The binder covers a mixed surface on a DUF559 domain-containing protein from Nocardioides: a highly charged helix, the largely nonpolar loop that follows it, neighbouring strands and part of a second helix. All structures and outcomes here are a structural model's predictions, unverified by experiment.

Target: MLTALVDDLENGTHSVLEHGYPDRVLRPHGLPEPTSQQVVVSESGRQYRDVAHADVDLHVELDGRLHDEAEARDDDADRDLDDLARGLVTPRLRYRQVFTTPCRTASRLAVLFRARGWTGTPHSCGRPGCEDWGSKS

Starting antibody Fv: VH: EVQLVESGGGLVQPKGSLKLSCAASGFKFKHRVMNWVRQAPGKGLEWVARILTEAFDLVTYYADSVKDRFTISRDDSQSMLYLQMNNLKTEDTAMYYCVRDDFKYWGQGTSVTVSS VL: DIQMTQSPASLSASVGETVTITCRASGNIREKLAWFQQKQGKSPQLLVYNAFRLADGVPSRFSGSGSGTQYSLKINSLQPEDFGSYYCQHYYSDLLTFGGGTKLEIK

Predicted structure:
């Protein structure tokens, strides 16, 4: 009974993350749309959403686990974003990075996208606390 | 069709020098962090060095075993990675691999033998 | 530096068996761990990254698991092409470290 309820919550979070990532992190900040998304279930039973940005050869992992060591996993996700210069294999993002701190997430991803040849110009979303990402011309 | 092709290996005496090259193709080389990894005969893998991109100021990192003797560099206009090896020791004898930052693509390696 | 201790150093198994190879890190590496396969005379090939994510084209009989300092690679239903050497590697810090390797031989 409890396990089934937890599974239902995690499936719901995966669906929310599917739209939340582009809607809260990418579009409001002028970042490129993903080329694909799909749910992956590992042999160990972990579920995550694999998001591809093919133009910059980047995969982003959206993790919908709500209750399993949530603070530690969110801290790891923030470390992934802070360590993008180390050539990380796949950034791992969770609910906090997408819904609680989307502007911070967007600013770190913008650095990675541009380092990998993205030529667009990111911008602030206009919400309070979003940094002013001045335009260049 | 990512390809990494190492060259420049050979036989060299102790305290000698050698420069390895890696020609990259099939991807945007200037946007990727690059590595050298080596494997002594009959032994395991050892990471040697890596170099970040120009976007990250071309910062370099080295394994302690080669620090101050080896220099990693890159030429983004020619899509080339280099490893300058100075003051070579017999324990530097290995197959040297060029490796992309995601470790998905490895060259075939170039063999270095340091022997008197 | 974070040290990687890989075990066993060698392992004999028959086709169809299931085997497990382990790596222990000297500090928490936050699932920044990869597994590689190397066949004799060939370059290594990436199998698993981020502890449990299969690289493209890797058969589903391979699986990775673990967290913190303890990680495992499991190979279900061994095939003839699975024999060779296996290495773990962390990429948690700027200095990367491979495990000592496991030679998987046919029994």
């Amino acid at each position: 009974m409890l396990t089934a309820l937890v599974d239902d919550l995690e499936n719901g979070t995966h669906s929310v993350l599917e739209h939340g990532y582009p809607d809260r992190v990418l579009r409001p900040h002028g970042l490129p749309e993903p080329t694909s998304q799909q749910v992956v279930v590992s042999e160990s039973g972990r579920q995550y959403r694999d998001v591809a940005h093919a133009d910059v050869d980047l995969h982003v992992e959206l993790d919908g686990r709500l209750h399993d060591e949530a603070e530690a996993r969110d801290d790891d996700a923030d470390r992934d974003l802070d360590d993008l210069a180390r050539g990380l294999v796949t950034p791992r993002l969770r609910y906090r990075q997408v819904f609680t701190t989307p502007c911070r997430t967007a600013s770190r991803l913008a650095v990675l996208f541009r380092a990998r040849g993205w030529t667009g110009t990111p911008h602030s979303c206009g919400r309070p606390g979003c940094e002013d990402w001045g335009s260049k011309s | 069709e990512v390809q990494l092709v190492e060259s420049g290996g050979g036989l060299v005496q102790p305290k000698g020098s050698l420069k390895l090259s890696c020609a990259a193709s099939g991807f945007k080389f200037k946007h990727r962090v690059m590595n050298w990894v080596r494997q002594a005969p009959g032994k395991g893998l050892e990471w040697v060095a890596r170099i970040l991109t120009e976007a990250f100021d071309l910062v370099t990192y080295y394994a302690d075993s080669v620090k101050d003797r080896f220099t990693i560099s890159r030429d983004d206009s020619q899509s080339m990675l280099y490893l300058q090896m100075n003051n070579l020791k017999t324990e530097d004898t290995a197959m040297y691999y060029c490796v992309r930052d995601d470790f998905k693509y490895w060259g075939q390696g170039t063999s270095v033998t340091v022997s008197s | 530096d974070i040290q990687m201790t890989q075990s066993p150093a060698s392992l004999s198994a028959s086709v169809g068996e299931t085997v497990t190879i382990t790596c222990r890190a000297s500090g928490n590496i936050r699932e920044k761990l990869a597994w590689f396969q190397q066949k004799q005379g060939k370059s290594p090939q990436l199998l698993v990254y981020n502890a449990f994510r299969l690289a493209d084209g890797v058969p589903s009989r391979f699986s990775g698991s673990g967290s913190g300092t303890q990680y495992s690679l499991k190979i279900n239903s061994l095939q003839p092409e699975d024999f060779g050497s296996y290495y773990c590697q962390h990429y948690y810090s700027d200095l990367l470290t491979f495990g000592g390797g496991t030679k998987l031989e046919i029994k």

Numbering is sequential along each chain. Binder residues are marked heavy or light, and unmarked residues belong to the target.

## Round 1: heavy L52N, light K32R

Heavy L52, in CDR-H2, rests against A85, while light K32, in CDR-L1, forms a salt bridge with D80. The variant with heavy L52N and light K32R is predicted to engage the target more strongly than the starting design, and becomes the current lead.

The asparagine hydrogen-bonds to the backbone of A85. The arginine keeps the D80 bridge and adds contact with L88. Either gain could contribute.

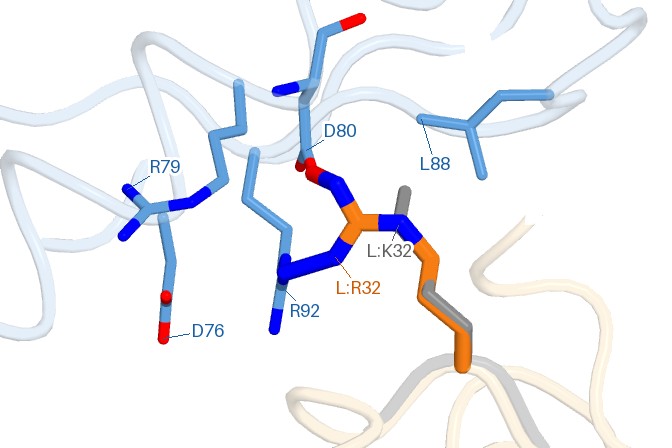
Light K32R beside D76, R79, D80, L88 and R92, with the old side chain gray, the new one orange and target residues blue. Dashes in these pictures mark polar contacts in a single prediction; the text counts only contacts that most of the models share.

## Round 2: light Y92Q, light S93D

In CDR-L3, light Y92 makes a backbone hydrogen bond to R86, which light S93 only grazes. Carrying light Y92Q and S93D, the binder is expected to bind better than the current lead, and both are kept.

Neither new residue makes much contact, although light R53 gains a salt bridge with E61. Extra negative charge near R86 may help, but the local contacts offer no clear explanation.

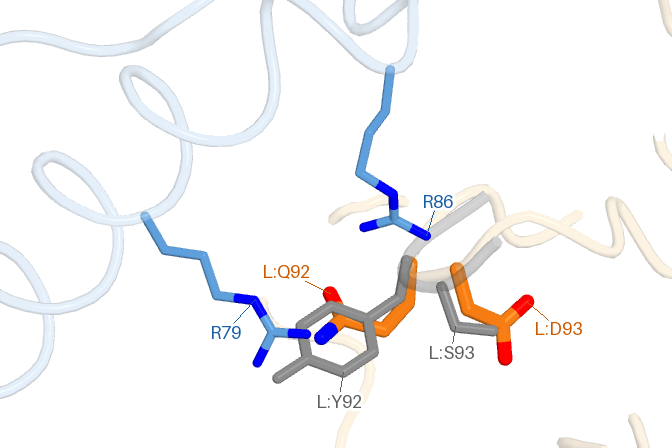
Light Y92Q and S93D with R79 and R86.

## Round 3: heavy E54P, light F52W

Heavy E54, in CDR-H2, has no lasting contact; light F52, in CDR-L2, lies against R46, Y48 and E61. With heavy E54P and light F52W in place, modelled binding is stronger, and this design takes over as the current lead.

The tryptophan spans V40, S42, R46 and Y48, and light N50 gains a hydrogen bond to E61. The larger ring probably covers the strands better, though the proline, still out of contact, might help by stiffening its loop.

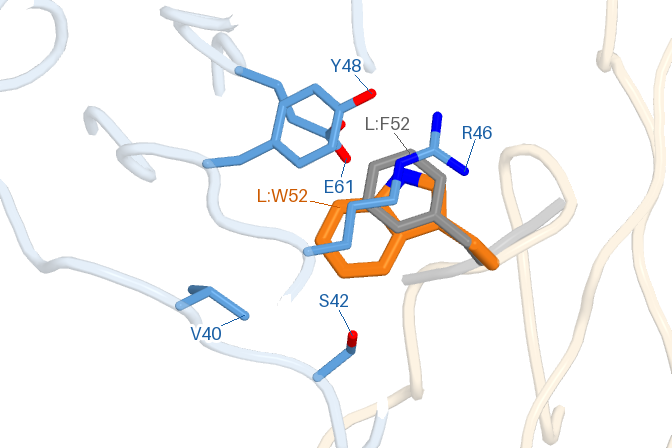
Light F52W with V40, S42, R46, Y48 and E61.

## Round 4: heavy N52L, light R30H

Heavy N52 bonds to the A85 backbone; light R30, in CDR-L1, pairs with D76 and leans on R79. With heavy N52L and light R30H, the binder ends up binding worse in the model, and the current lead stands.

The leucine loses the backbone bond, and the histidine reduces the D76 salt bridge to a hydrogen bond. Both losses plausibly matter.

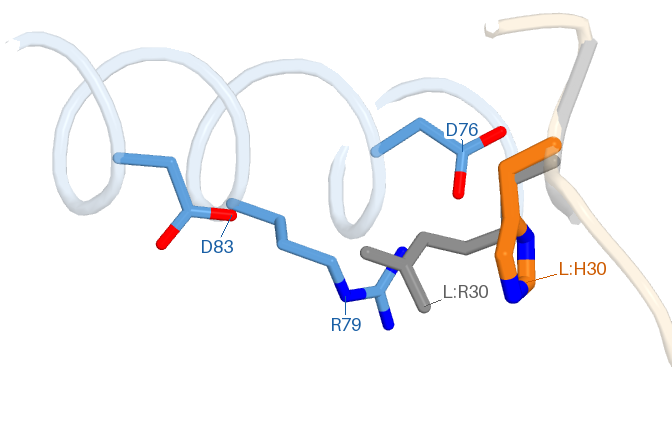
Light R30H with D76, R79 and D83.

## Round 5: heavy D102Y, light Y91R

Heavy D102, in CDR-H3, brushes V89, and light Y91, in CDR-L3, sits against L88. Introducing heavy D102Y and light Y91R leaves the predicted hold about as it was, and neither is kept.

The new tyrosine lies along G87 to T90 and bonds to the V89 backbone, while the arginine gives up most contact with L88. Gains and losses may cancel.

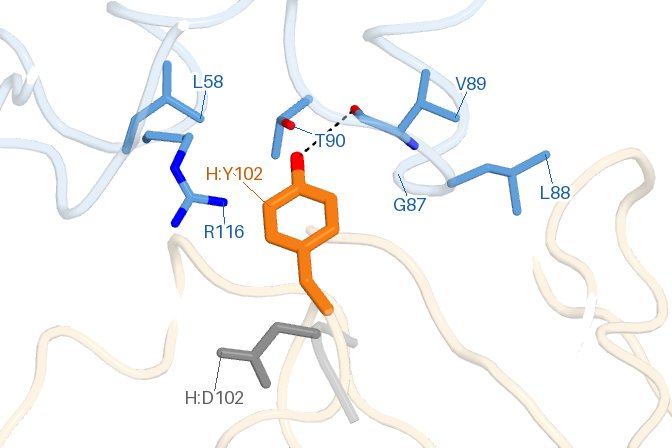
Heavy D102Y with the G87 to T90 loop, L58 and R116.

## Round 6: heavy R100N, light W52F

Heavy R100, in CDR-H3, just reaches the target's D57, and light W52 covers the strands. The variant with heavy R100N and light W52F is predicted to engage far less strongly than the current lead.

The asparagine finds no stable partner, the phenylalanine misses V40 and S42, and contacts with V89, T90 and L112 lapse elsewhere. The smaller ring is probably only part of the cost.

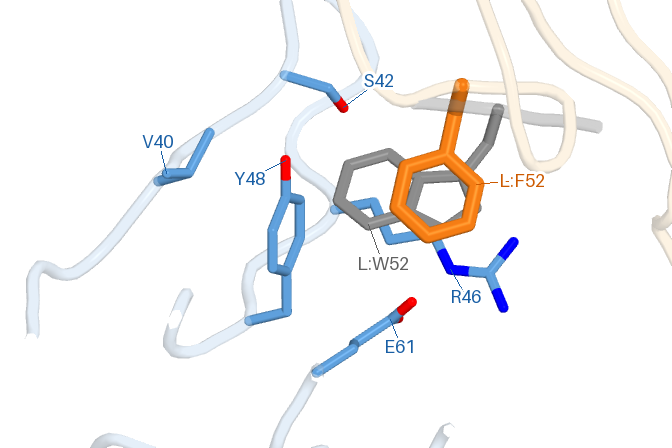
Light W52F with V40, S42, R46, Y48 and E61.

## Round 7: heavy N52L, heavy D57G

Heavy N52 holds the A85 backbone, whereas heavy D57, also in CDR-H2, has no regular partner. Carrying heavy N52L and D57G, the binder is computed to bind worse than the current lead.

The leucine settles against R86, but its side chain cannot hydrogen-bond. That is a likely cost, though the glycine, which stays clear of the target, could also loosen the loop.

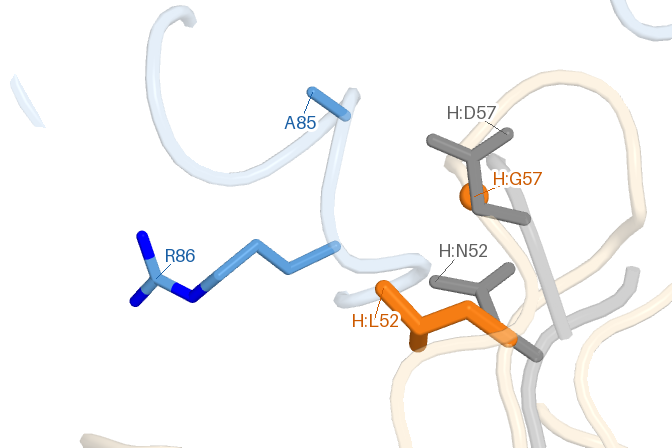
Heavy N52L and D57G with A85 and R86.

## Round 8: light N50H, light Y91F

Light N50, in CDR-L2, hydrogen-bonds to E61 and the T90 backbone; light Y91 meets L88. With light N50H and Y91F in place, predicted binding is far weaker than for the current lead.

The model cannot place this variant reliably, so its contacts are unknown. A histidine ring may fit poorly where a compact amide links two partners.

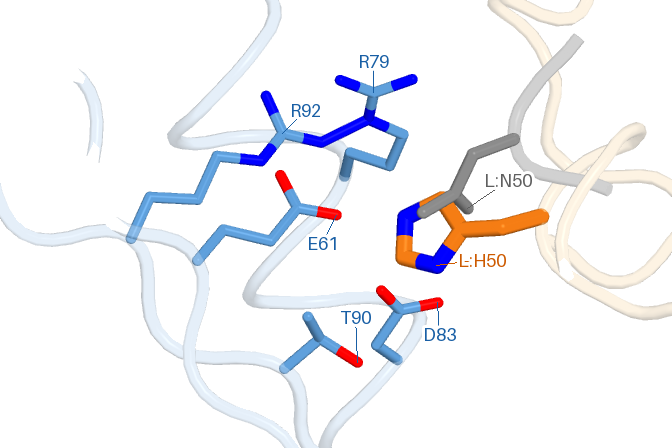
Light N50H with E61, R79, D83, T90 and R92.

## Round 9: light R53K, light Y91H

Light R53, in CDR-L2, touches V40 and forms salt bridges with D50 and E61; light Y91 rests on L88. After light R53K and Y91H, the binder ends up with weaker expected binding than the current lead.

The lysine keeps E61 and meets Y48 but loses D50, and the histidine only skims L88. Arginine's broad charged group seems better suited to spanning both carboxylates.

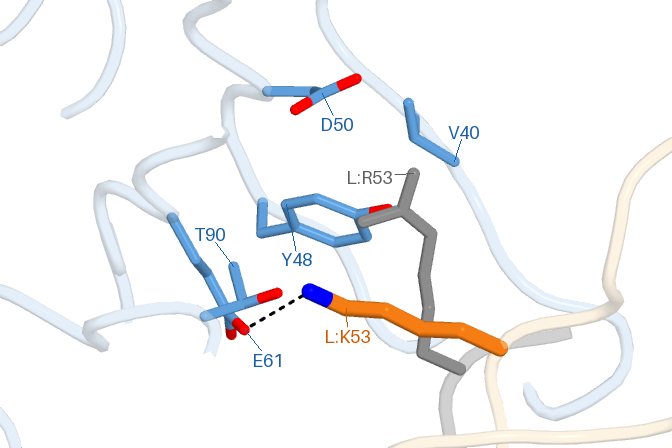
Light R53K with V40, Y48, D50, E61 and T90.

## Round 10: heavy V33E, light D94E

Heavy V33, in CDR-H1, grazes G87, and light D94, in CDR-L3, pairs with R86. Combining heavy V33E and light D94E leaves the modelled hold far looser than the current lead's.

The binder shifts, losing that salt bridge and the heavy chain's bonds to the A85 and R86 backbone. Both glutamates make only glancing contact, so added length or charge may be hard to accommodate here.

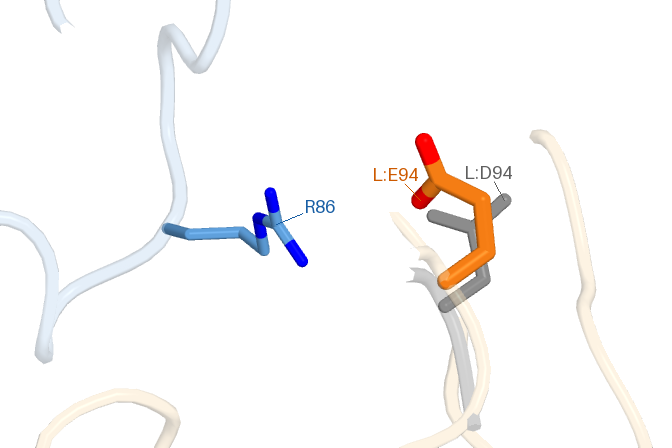
Light D94E with R86.

## Round 11: light Y49F, light N50M

Light Y49, a framework residue, lies against T90, while light N50 links T90 and E61. The variant with light Y49F and N50M is predicted to engage much less strongly than the current lead.

No dependable binding arrangement emerges. Methionine cannot reproduce the amide's hydrogen bonds, a plausible cause, though the missing tyrosine hydroxyl may also count.

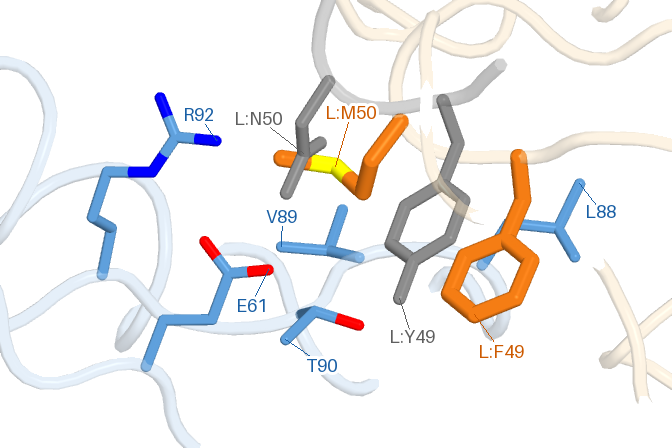
Light N50M and Y49F with E61, L88, V89, T90 and R92.

## Round 12: heavy N52Q, light N50D

Heavy N52 bonds to A85, and light N50 to E61 and T90. Carrying heavy N52Q and light N50D, the binder is expected to bind far worse than the current lead.

Its placement is uncertain, leaving only chemical inference. Aspartate lacks the amide's hydrogen-bond donor and could repel E61, while glutamine may be too long for the A85 bond.

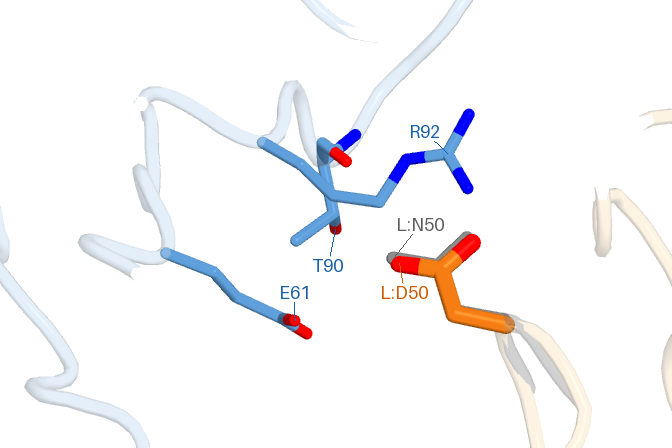
Light N50D with E61, T90 and R92, the variant overlaid on the current lead's pose.

## Round 13: light R30N, light D94T

Light R30 and light D94 form salt bridges with D76 and R86, respectively. With light R30N and D94T in place, computed binding is far weaker than for the current lead.

Both neutral replacements still touch those partners, but the bridges are gone. This suggests that the helix needs complementary charge as well as contact.

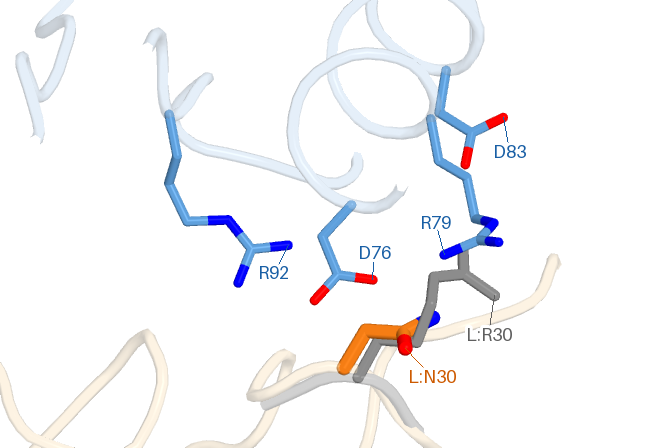
Light R30N with D76, R79, D83 and R92.

## Round 14: light R32W, light N50L

Light R32 pairs with D80 and D83 and touches L88; light N50 bonds to E61 and T90. Given light R32W and N50L, the binder ends up binding far worse than the current lead in the model.

The complex is too uncertain to read contacts from. Hydrophobic side chains here would presumably leave the target's carboxylates without partners.

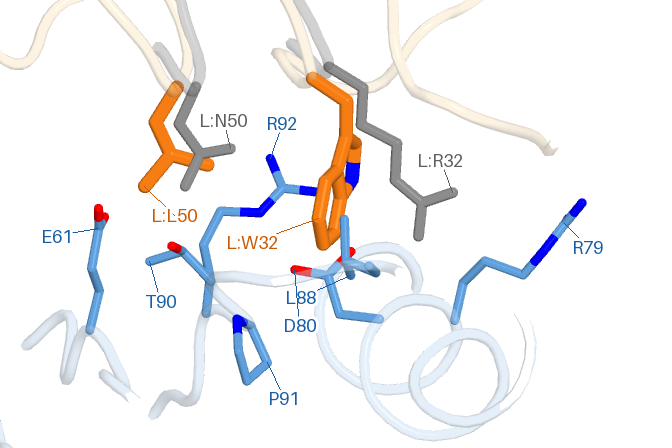
Light R32W and N50L near E61, D80, L88, T90 and R92, the variant overlaid on the current lead's pose.

## Round 15: heavy V33A, light W52F

Heavy V33 has marginal contact with G87, while light W52 stretches across the strands. Pairing heavy V33A with light W52F leaves the predicted hold looser than the current lead's.

The alanine has no persistent contact, and phenylalanine again misses V40 and S42. The recurrence points to ring size, without isolating it.

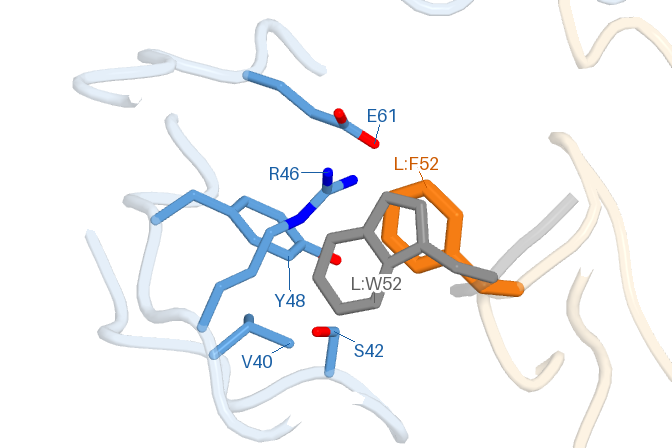
Light W52F with V40, S42, R46, Y48 and E61.

## Round 16: heavy R100K, light W52M

Heavy R100 brushes the target's D57, and light W52 covers V40, S42, R46 and Y48. The variant with heavy R100K and light W52M is predicted to engage less strongly than the current lead.

The lysine gains a salt bridge with D57, but the methionine merely grazes R46, which also loses its bridge to light E31. Losing the aromatic surface probably outweighs the new charge pair.

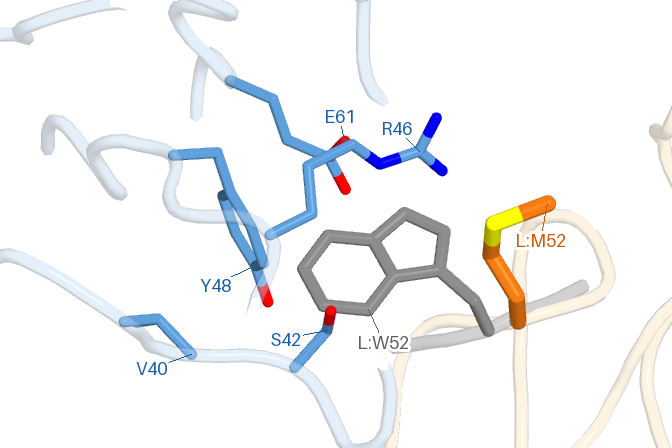
Light W52M with V40, S42, R46, Y48 and E61.

## Round 17: heavy K28N, heavy N52Q

Heavy K28, in CDR-H1, lightly contacts D55, and heavy N52 bonds to the A85 backbone. Carrying heavy K28N and N52Q, the binder is modelled to bind far worse than the current lead.

The new asparagine has no stable partner, the glutamine loses the backbone bond, and contacts with V89, T90 and L112 lapse. One extra methylene may disturb the fit, though removing the lysine's charge could contribute.

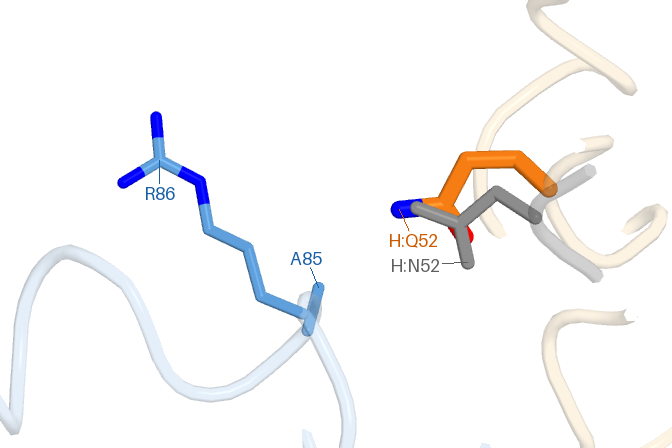
Heavy N52Q with A85 and R86.

## What the target favors

The best design comes from round 3 and is predicted to bind far better than the start, with a confidently modelled interface. Its substitutions are heavy L52N and E54P, and light K32R, F52W, Y92Q and S93D.

Final design: VH: EVQLVESGGGLVQPKGSLKLSCAASGFKFKHRVMNWVRQAPGKGLEWVARINTPAFDLVTYYADSVKDRFTISRDDSQSMLYLQMNNLKTEDTAMYYCVRDDFKYWGQGTSVTVSS VL: DIQMTQSPASLSASVGETVTITCRASGNIRERLAWFQQKQGKSPQLLVYNAWRLADGVPSRFSGSGSGTQYSLKINSLQPEDFGSYYCQHYQDDLLTFGGGTKLEIK

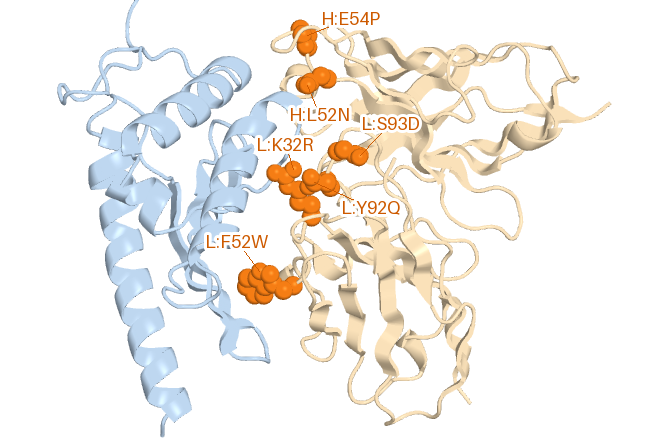
The final complex, with the target pale blue, the binder pale orange and side chains that differ from the start as orange spheres.

Because substitutions come in pairs, individual preferences remain inferences. Along the charged helix, the predictions favor opposite charges: arginine at light 30 for D76, arginine at light 32 for D80 and D83, and aspartate at light 94 for R86. On the strands, they favor a broad tryptophan at light 52 and an arginine at light 53 that reaches both D50 and E61. Aromatic residues complete the interface, with light Y49 on T90, light Y91 on L88 and heavy F56 on the second helix.

Where the target exposes backbone, at A85 and T90, the predictions favor the short amide of asparagine, at heavy 52 and light 50 respectively. They argue against making these two positions larger or hydrophobic, putting an acid at light 50, shrinking the ring at light 52, or giving up the salt bridges to the helix.